# Shaping a minibinder against a Flavobacterium DUF3575 protein

A glycine, the amino acid with no side chain, sits between a valine and a methionine on one strand of our target, a DUF3575 domain-containing protein from Flavobacterium. Across this strand and its neighbours lies a 63-residue minibinder, two helices joined by a loop.

Target sequence: MKKYIFIFLVFTQVSFAQENNTFNLGKNEIKFDVVSIVALGKIHVSYERFLGDDFSIGISGNFNQSKSREEDFERGKNRTLEEYQIIPFVRYSLSKSQIRYYFVEVFVSANQGKYRELERLLDQNNNGYYEAVQKDYSDYAIGAAVGHKFYIKEKLGIDIFVGMGKNLFSNGESPDIIPRVGVNIGYRF

Starting binder sequence: MNDIEDKIFLKIMIFILERMIEILEEKEDDGGGNYDAVIDYLEKILRFLKKILKKAEEEDENN

Modelled complex:
């Protein structure tokens, strides 16, 4: 009960902040990152809520779909395997236009995945040896991004963004850096 | 693209992308993560932005 109430607080409690009707732009946008699925093997979806002329708030989900990355982790090629992220964010427009603008973003990523750790074990003759053990990680990153947004017919939005965050509790478990990059296509309503 | 603001933003984006790629490569070498796919993607964006900037600068020189 409490956990899904917390998730919905970001979306429901800011709905009363709708002030700008002069452009007839919607206050909501749902976005999909088409380049992420093709180039990075990840599903990346976002919801964004516009708060007047300058600010927006939103949340992204990012989910690994690459079997080759999973297989590489199982073979020991990579220390970590990211499984998913949940990414609340805030954007601020740097431009006067509401249909073509540059922006900055601050985000937090709650991210989860797997990592490998060598453990020293003993055989029945009391000789030391090492074995890789898979473990789960969870971490929180804080970061920033910059980008550009434009609209076609005031409804179809395209944004490109690049940024990164730093995982706060990475101590050989989680990745140190969380990239935040993509090209979204979205519908504003 | 002839807008001064757009040219300035392109230069800033190129600078940021180059720094991001350097940071990600360093962290991958240190074992901090696996960023190969992201680096490849950022390099493609970087090449695209550099082409746009070069074309815009050539148009200014021809005026």
């Amino acid at each position: 009960m409490k956990k899904y109430i917390f998730i919905f607080l970001v979306f429901t409690q800011v709905s009363f902040a709708q002030e700008n009707n002069t452009f007839n732009l919607g206050k909501n946008e749902i976005k999909f990152d088409v380049v992420s699925i093709v180039a990075l093997g990840k599903i990346h979806v976002s919801y964004e809520r516009f708060l007047g002329d300058d600010f927006s708030i939103g949340i992204s989900g990012n989910f690994n779909q690459s079997k080759s990355r999973e297989e590489d982790f199982e073979r020991g090629k990579n220390r970590t395997l990211e499984e998913y992220q949940i990414i609340p964010f805030v954007r601020y427009s740097l431009s006067k236009s509401q249909i073509r603008y540059y922006f900055v973003e601050v985000f937090v990523s709650a991210n989860q995945g797997k990592y490998r750790e060598l453990e020293r074990l003993l055989d029945q003759n009391n000789n030391g040896y090492y074995e890789a053990v898979q473990k789960d990680y969870s971490d929180y990153a804080i970061g920033a991004a910059v980008g550009h947004k434009f609209y076609i017919k005031e409804k179809l939005g395209i944004d490109i963004f690049v940024g990164m965050g730093k995982n706060l509790f990475s101590n050989g478990e989680s990745p140190d850096i969380i990239p935040r990059v993509g090209v979204n296509i979205g519908y504003r309503f | 693209m002839n807008d001064i603001e757009d040219k300035i933003f392109l230069k800033i984006m190129i600078f940021i992308l180059e720094r991001m790629i350097e940071i990600l490569e360093e962290k991958e070498d240190d074992g901090g993560g696996n960023y190969d796919a992201v680096i490849d993607y950022l390099e493609k964006i970087l090449r695209f932005l550099k082409k746009i900037l070069k074309k815009a600068e050539e148009e200014d020189e021809n005026n």

All structures and binding outcomes here are computer predictions, not measurements.

That glycine is the target's Gly163, flanked by Val162 and Met164. The binder's first helix crosses them, its loop meets the target's loops around Arg79 and Asp176, and its second helix rests on the target's Val181. Each round mutates the running best, initially the starting binder.

## Round 1: Met20 to Tyr

The binder's Met20, in the first helix, packs on the target's Val162, Gly163 and Met164. The Tyr20 variant is predicted to bind less strongly, and the mutation is dropped.

It has no reliable pose to inspect. A flexible methionine may settle over the glycine more easily than a rigid ring with a polar tip.

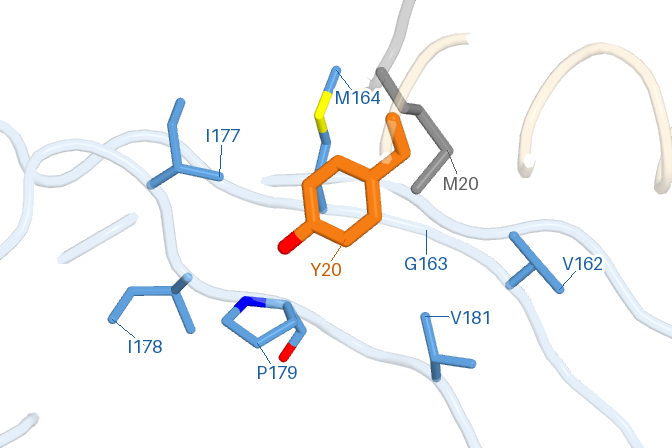
Met20 to Tyr near the target's Val162, Gly163 and Met164, with the old side chain gray, the new one orange and target residues blue. The close-ups each come from a single predicted structure, whose polar contacts are dashed; the text follows the consensus of the predictions, so the two can differ.

## Round 2: Tyr35 to Ile and Tyr41 to Ser

In the binder's loop, Tyr35 hydrogen-bonds to the backbone of the target's Ile177 and packs on Ile177 and Pro179. The binder's Tyr41, in the second helix, covers the target's Val35, Leu40, Val181 and Gly182. Against the running best, the pair loses on predicted binding by a wide margin and is discarded.

No convincing complex emerges. Isoleucine lacks the hydroxyl and serine the broad ring, so either could be responsible.

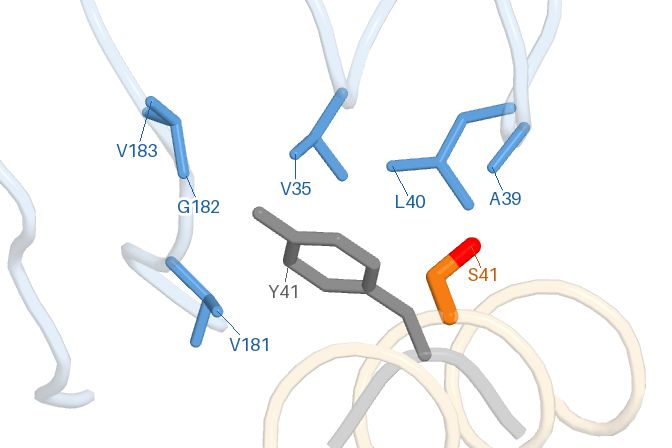
Tyr41 to Ser near the target's Val35, Leu40, Val181 and Gly182.

## Round 3: Lys27 to Phe and Asn34 to His

Late in the first helix, the binder's Lys27 forms a salt bridge with the target's Asp176. The binder's loop residue Asn34 packs on and hydrogen-bonds to the target's Asn78. The predicted verdict is essentially unchanged binding, so neither mutation is kept.

Phe27 rests on the target's Asp176 and Ile177, while His34 packs on and hydrogen-bonds to its Thr80. The binder's Gly31 and Gly32 lose backbone bonds to the target's Arg79 and Asp176, respectively. Gains and losses may cancel.

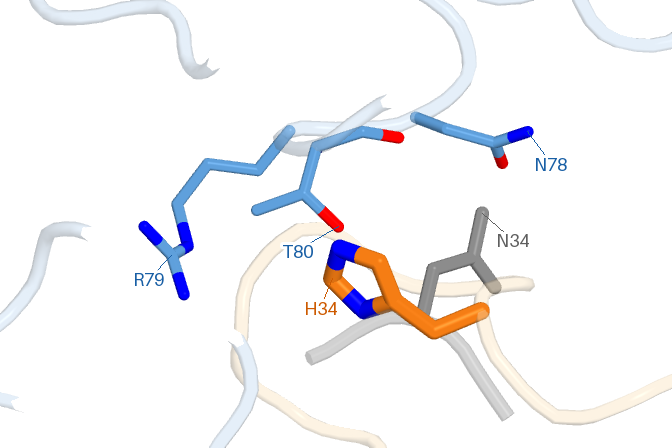
Asn34 to His beside the target's Asn78, Arg79 and Thr80.

## Round 4: Met13 to Phe

The binder's Met13, in the first helix, lies against the target's Val162. With phenylalanine here, the modelled complex strengthens, and this variant becomes the running best.

Phe13 packs on the target's Tyr102, Val146 and Gly147. A glycine leaves the strand surface open, plausibly making room for a flat ring. Nearby, the binder's Glu5 gains a hydrogen bond to the target's Ser95, while its Phe9 and Ile16 reach the target's Leu94 and Val146, respectively.

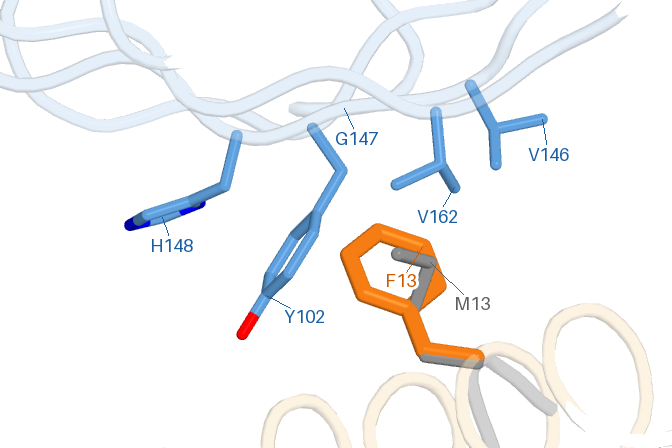
Met13 to Phe among the target's Tyr102, Val146, Gly147 and Val162.

## Round 5: Leu49 to Tyr

The binder's Leu49, in the second helix, makes no lasting contact with the target. If it becomes tyrosine, binding is expected to be comparable, so leucine stays.

Tyr49 only grazes the target's Ile160. Meanwhile the binder's Glu5 lets go of the target's Ser95 and Tyr102, and its Phe13 leaves the target's Gly147. The larger side chain apparently finds little to grip.

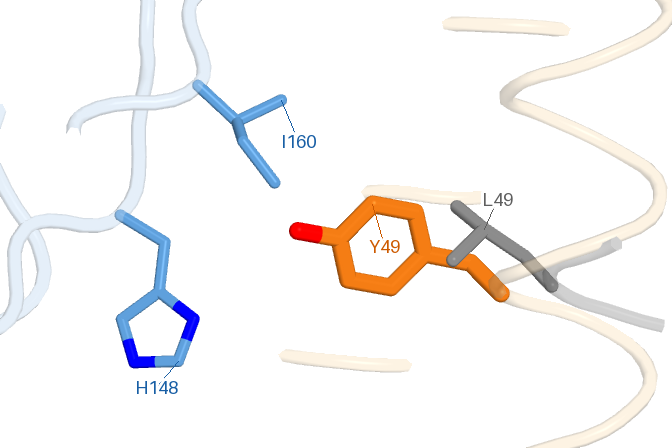
Leu49 to Tyr near the target's His148 and Ile160.

## Round 6: Leu17 to Ile and Asn34 to Lys

The binder's Leu17, in the first helix, packs on the target's Val162, and its Asn34 bonds to the target's Asn78. This variant's predicted affinity is much lower than that of the running best, and both mutations are rejected.

Its placement on the target is uncertain. Isoleucine branches close to the backbone and may fit the helix poorly, while lysine could bring positive charge near the target's Arg79. We cannot separate these possibilities.

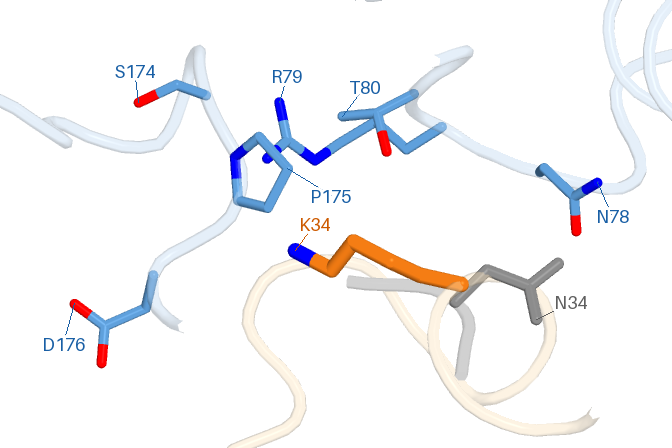
Asn34 to Lys near the target's Asn78, Arg79, Thr80 and Asp176.

## Round 7: Asp6 to Tyr and Gly32 to Asn

Early in the first helix, the binder's Asp6 makes a salt bridge with the target's Arg100 and a hydrogen bond to its Tyr102. In the binder's loop, Gly32 bonds backbone to backbone with the target's Asp176. The double variant is predicted to bind about as strongly and is not carried forward.

Tyr6 finds no steady partner, but Asn32 hydrogen-bonds to the target's Arg79 and Asp176. Elsewhere, the binder's Ile23 gains the target's Ile177, while its Glu5 and Asn34 lose their hydrogen bonds. The new loop contacts may offset the losses.

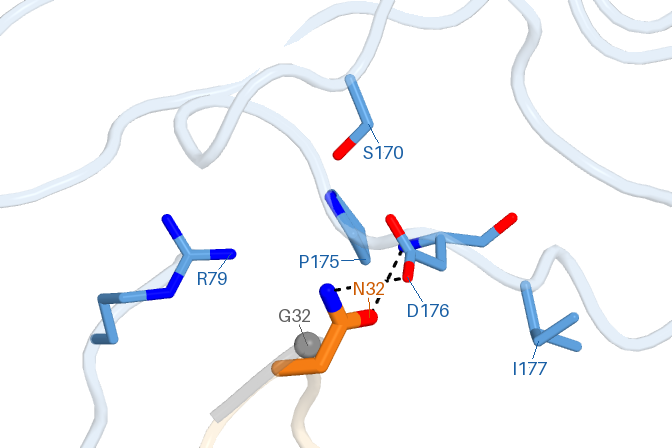
Gly32 to Asn beside the target's Arg79, Asp176 and Ile177.

## Round 8: Ile23 to Thr

The binder's Ile23, in the first helix, packs on the target's Met164. Against the running best, threonine loses on computed binding, so isoleucine remains.

Thr23 still touches that methionine, but the binder's Leu24 no longer does, and its Glu5 loses the bond to the target's Ser95. A smaller, more polar side chain presumably covers this nonpolar spot less well.

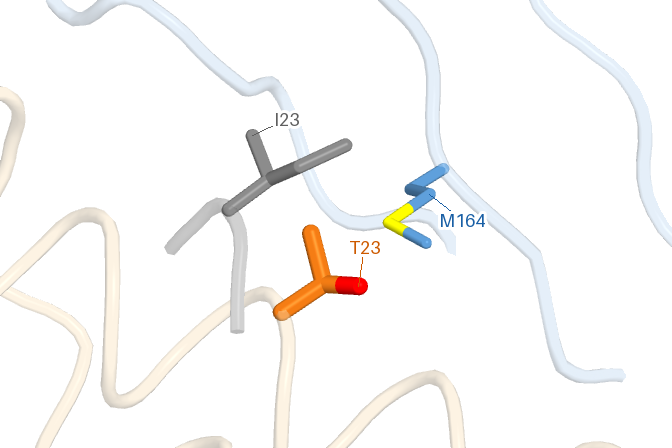
Ile23 to Thr next to the target's Met164.

## Round 9: Met20 to Asn

We return to the binder's Met20, lying over the target's Val162, Gly163 and Met164. The computed verdict on asparagine is sharply reduced binding, and it is set aside.

The variant has no dependable pose. A short polar amide would be costly to bury here. Taken with the tyrosine result, this suggests a need for nonpolar character and a suitable shape.

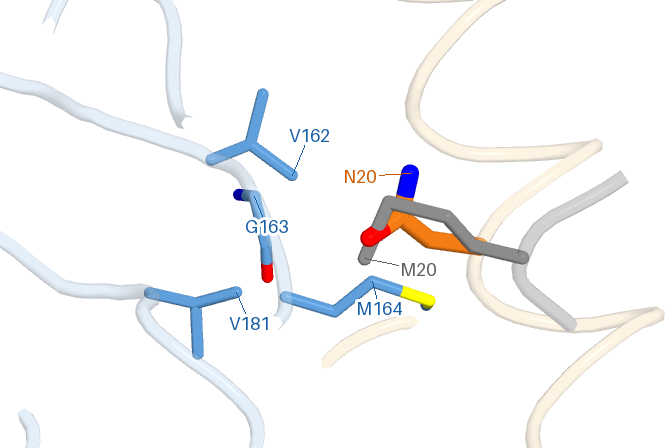
Met20 to Asn near the target's Val162, Gly163, Met164 and Val181.

## Round 10: Asp3 to Ile

The binder's Asp3, at the start of the first helix, has no steady target partner. Owing to this mutation, the complex is predicted to strengthen, and Ile3 joins the running best.

Ile3 also stays clear of the target. Farther off, the binder's Phe48 picks up the target's Phe8, while its Lys27 loses touch with the target's Ile177. These shifts do not readily explain the gain.

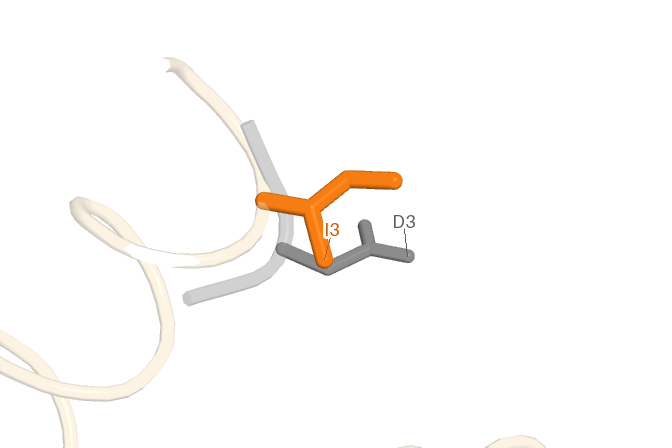
Asp3 to Ile, with no target residue close enough to draw.

## Round 11: Leu24 to Gln

The binder's Leu24, in the first helix, packs on the target's Met164 and Ile177. If glutamine replaces it, binding is expected to be far poorer, so leucine is retained.

No trustworthy pose results. Glutamine is similar in size, but its amide needs hydrogen-bond partners, which these greasy side chains are unlikely to supply.

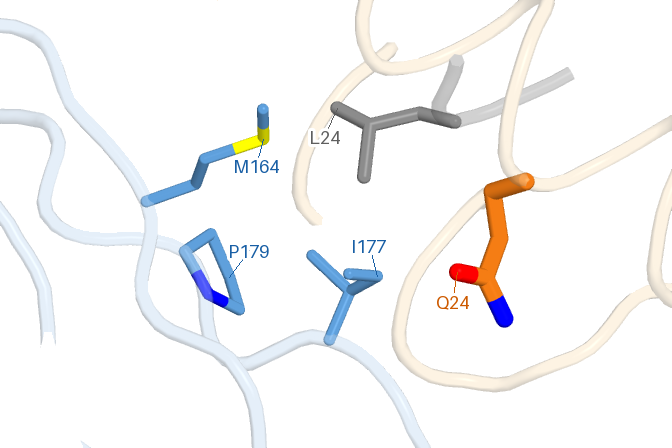
Leu24 to Gln near the target's Met164, Ile177 and Pro179.

## Round 12: Leu10 to Thr

The binder's Leu10, in the first helix, has no persistent contact with the target. The Thr10 variant's computed affinity is higher than that of the running best, which it now replaces.

Threonine makes no steady contact either, leaving the gain unexplained by the interface. An effect on the binder's own fold is possible.

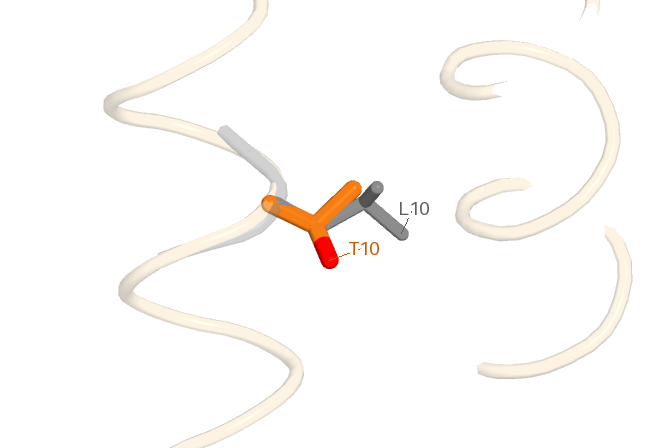
Leu10 to Thr, with no target residue near enough to show.

## Round 13: Leu42 to Val

The binder's Leu42, in the second helix, rests on the target's Val181. The Val42 variant is predicted to bind less strongly and is left behind.

Valine only brushes Val181. The binder's Met20, Leu24 and Val38 also lose their respective contacts with the target's Val162, Met164 and Val181. Shortening this side chain seems to loosen packing along both helices.

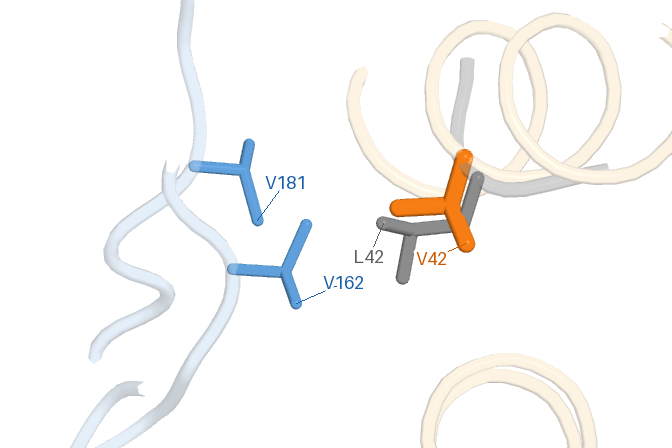
Leu42 to Val near the target's Val162 and Val181.

## Round 14: Ile16 to Val

The binder's Ile16, in the first helix, packs on the target's Val146. Against the running best, valine roughly ties on modelled binding, and isoleucine stays.

Val16 makes only glancing contact with the target's Val146 and Val162. Close packing here apparently matters less than at binder position 42.

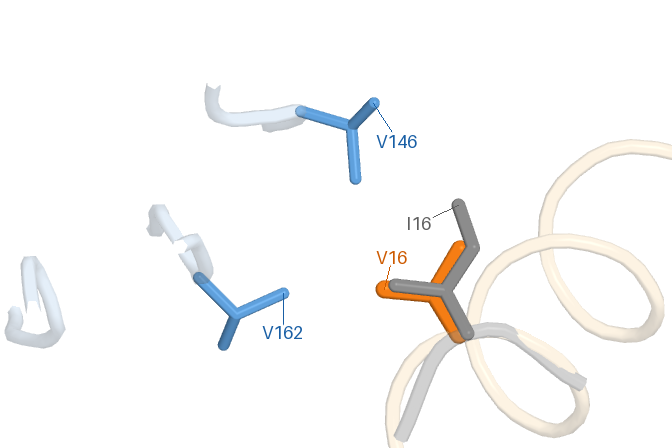
Ile16 to Val beside the target's Val146 and Val162.

## Round 15: Lys55 to Val

The binder's Lys55, late in the second helix, does not steadily touch the target. The predicted verdict on valine is much the same binding, so it is not adopted.

Val55 likewise stays off the target, which may be why removing the charge matters little.

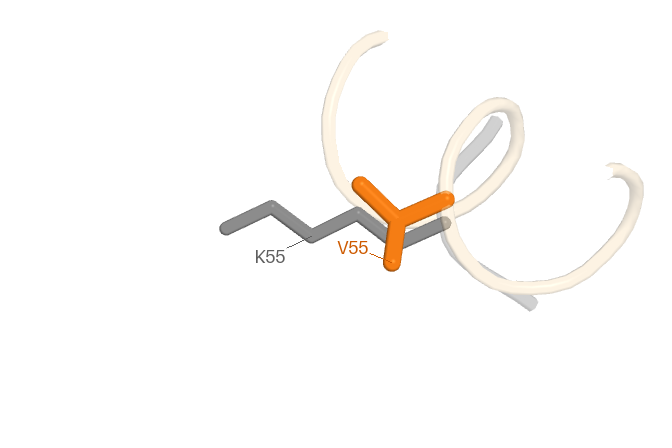
Lys55 to Val, with no target residue within drawing range.

## Round 16: Ile45 to Phe and Phe48 to Met

In the binder's second helix, Ile45 just skims the target's Val162, and Phe48 has no steady contact in the current running best. Owing to the pair, the modelled complex strengthens, and both are carried forward.

Phe45 packs on the target's Ile160 and Val162, and Met48 on its helical residues Ile5 and Phe8, although the binder's Val38 leaves the target's Val181. Broader nonpolar coverage is a plausible cause, but neither mutation can be credited alone.

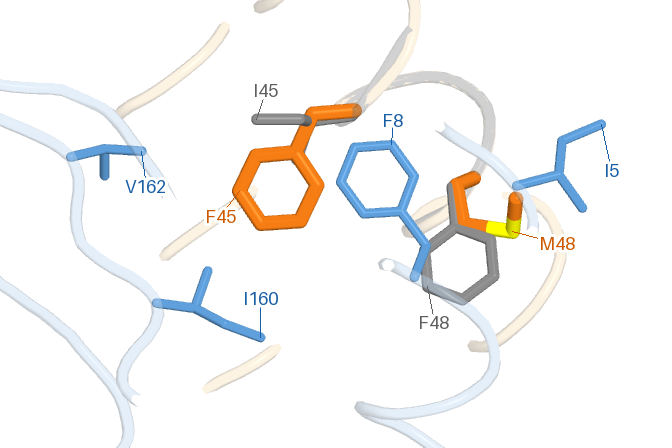
Ile45 to Phe and Phe48 to Met near the target's Ile5, Phe8, Ile160 and Val162, with the old binder laid onto the new pose.

## Round 17: Asp6 to Glu and Met20 to Phe

The binder's Asp6 engages the target's Arg100 and Tyr102, while its Met20 covers the target's Val162, Gly163 and Met164. If both mutations are made, binding is expected to be poorer, so neither is kept.

Glu6 preserves the salt bridge but not the hydrogen bond to Tyr102, and the binder's Glu5 loses the target's Ser95 and Tyr102. Phe20 touches the same residues as methionine. Either the weakened polar network or the stiffer ring could account for the decline.

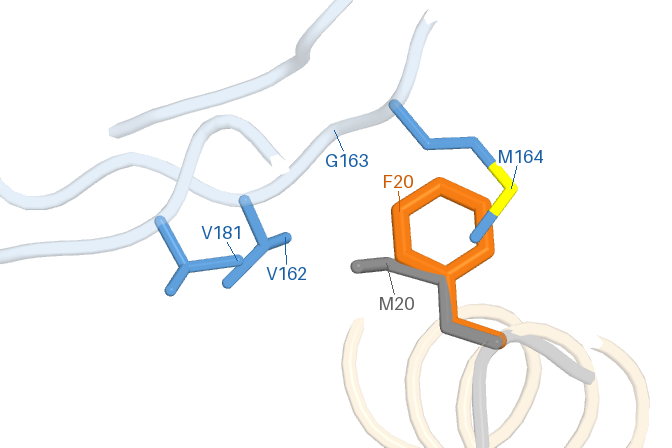
Met20 to Phe over the target's Val162, Gly163 and Met164.

## What this target wants from a binder

The best design comes from round 16 and carries Asp3 to Ile, Leu10 to Thr, Met13 to Phe, Ile45 to Phe and Phe48 to Met. Its interface is confidently modelled, and it is predicted to bind far better than the starting binder.

Final binder sequence: MNIIEDKIFTKIFIFILERMIEILEEKEDDGGGNYDAVIDYLEKFLRMLKKILKKAEEEDENN

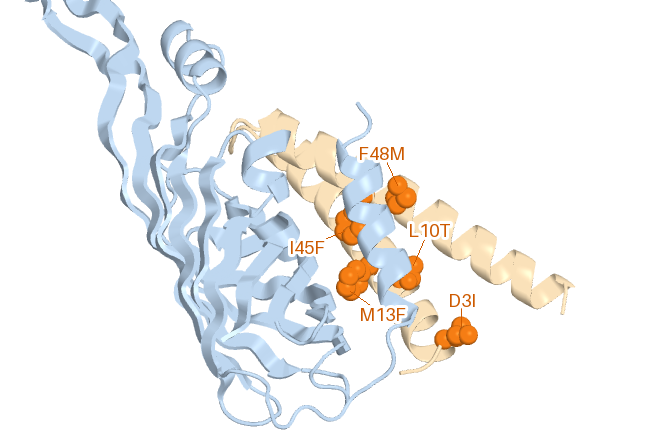
The whole final complex, with the target pale blue, the binder pale orange and side chains that differ from the start as orange spheres.

The predictions favor broad nonpolar coverage of the target's strands. On the binder's first helix, that means an aromatic Phe13 over the target's Gly147, a flexible Met20 over its Gly163, and hydrophobic Ile23 and Leu24 against its Met164. On the second, they favor leucine's reach at position 42 and the pairing of Phe45 with Met48. The binder's Tyr35 and Tyr41 are worth preserving, though they were only replaced together.

The binder's polar contacts, such as Asp6 with the target's Arg100 and Lys27 with its Asp176, appear more exchangeable when other contacts form. Binder positions 16, 49 and 55 tolerate the mutations tried, while Ile3 and Thr10 are favored without steadily touching the target.

Above all, the predictions argue against polar side chains at binder positions 20, 23 and 24, against trading Met20 for a ring, and against shortening Leu42.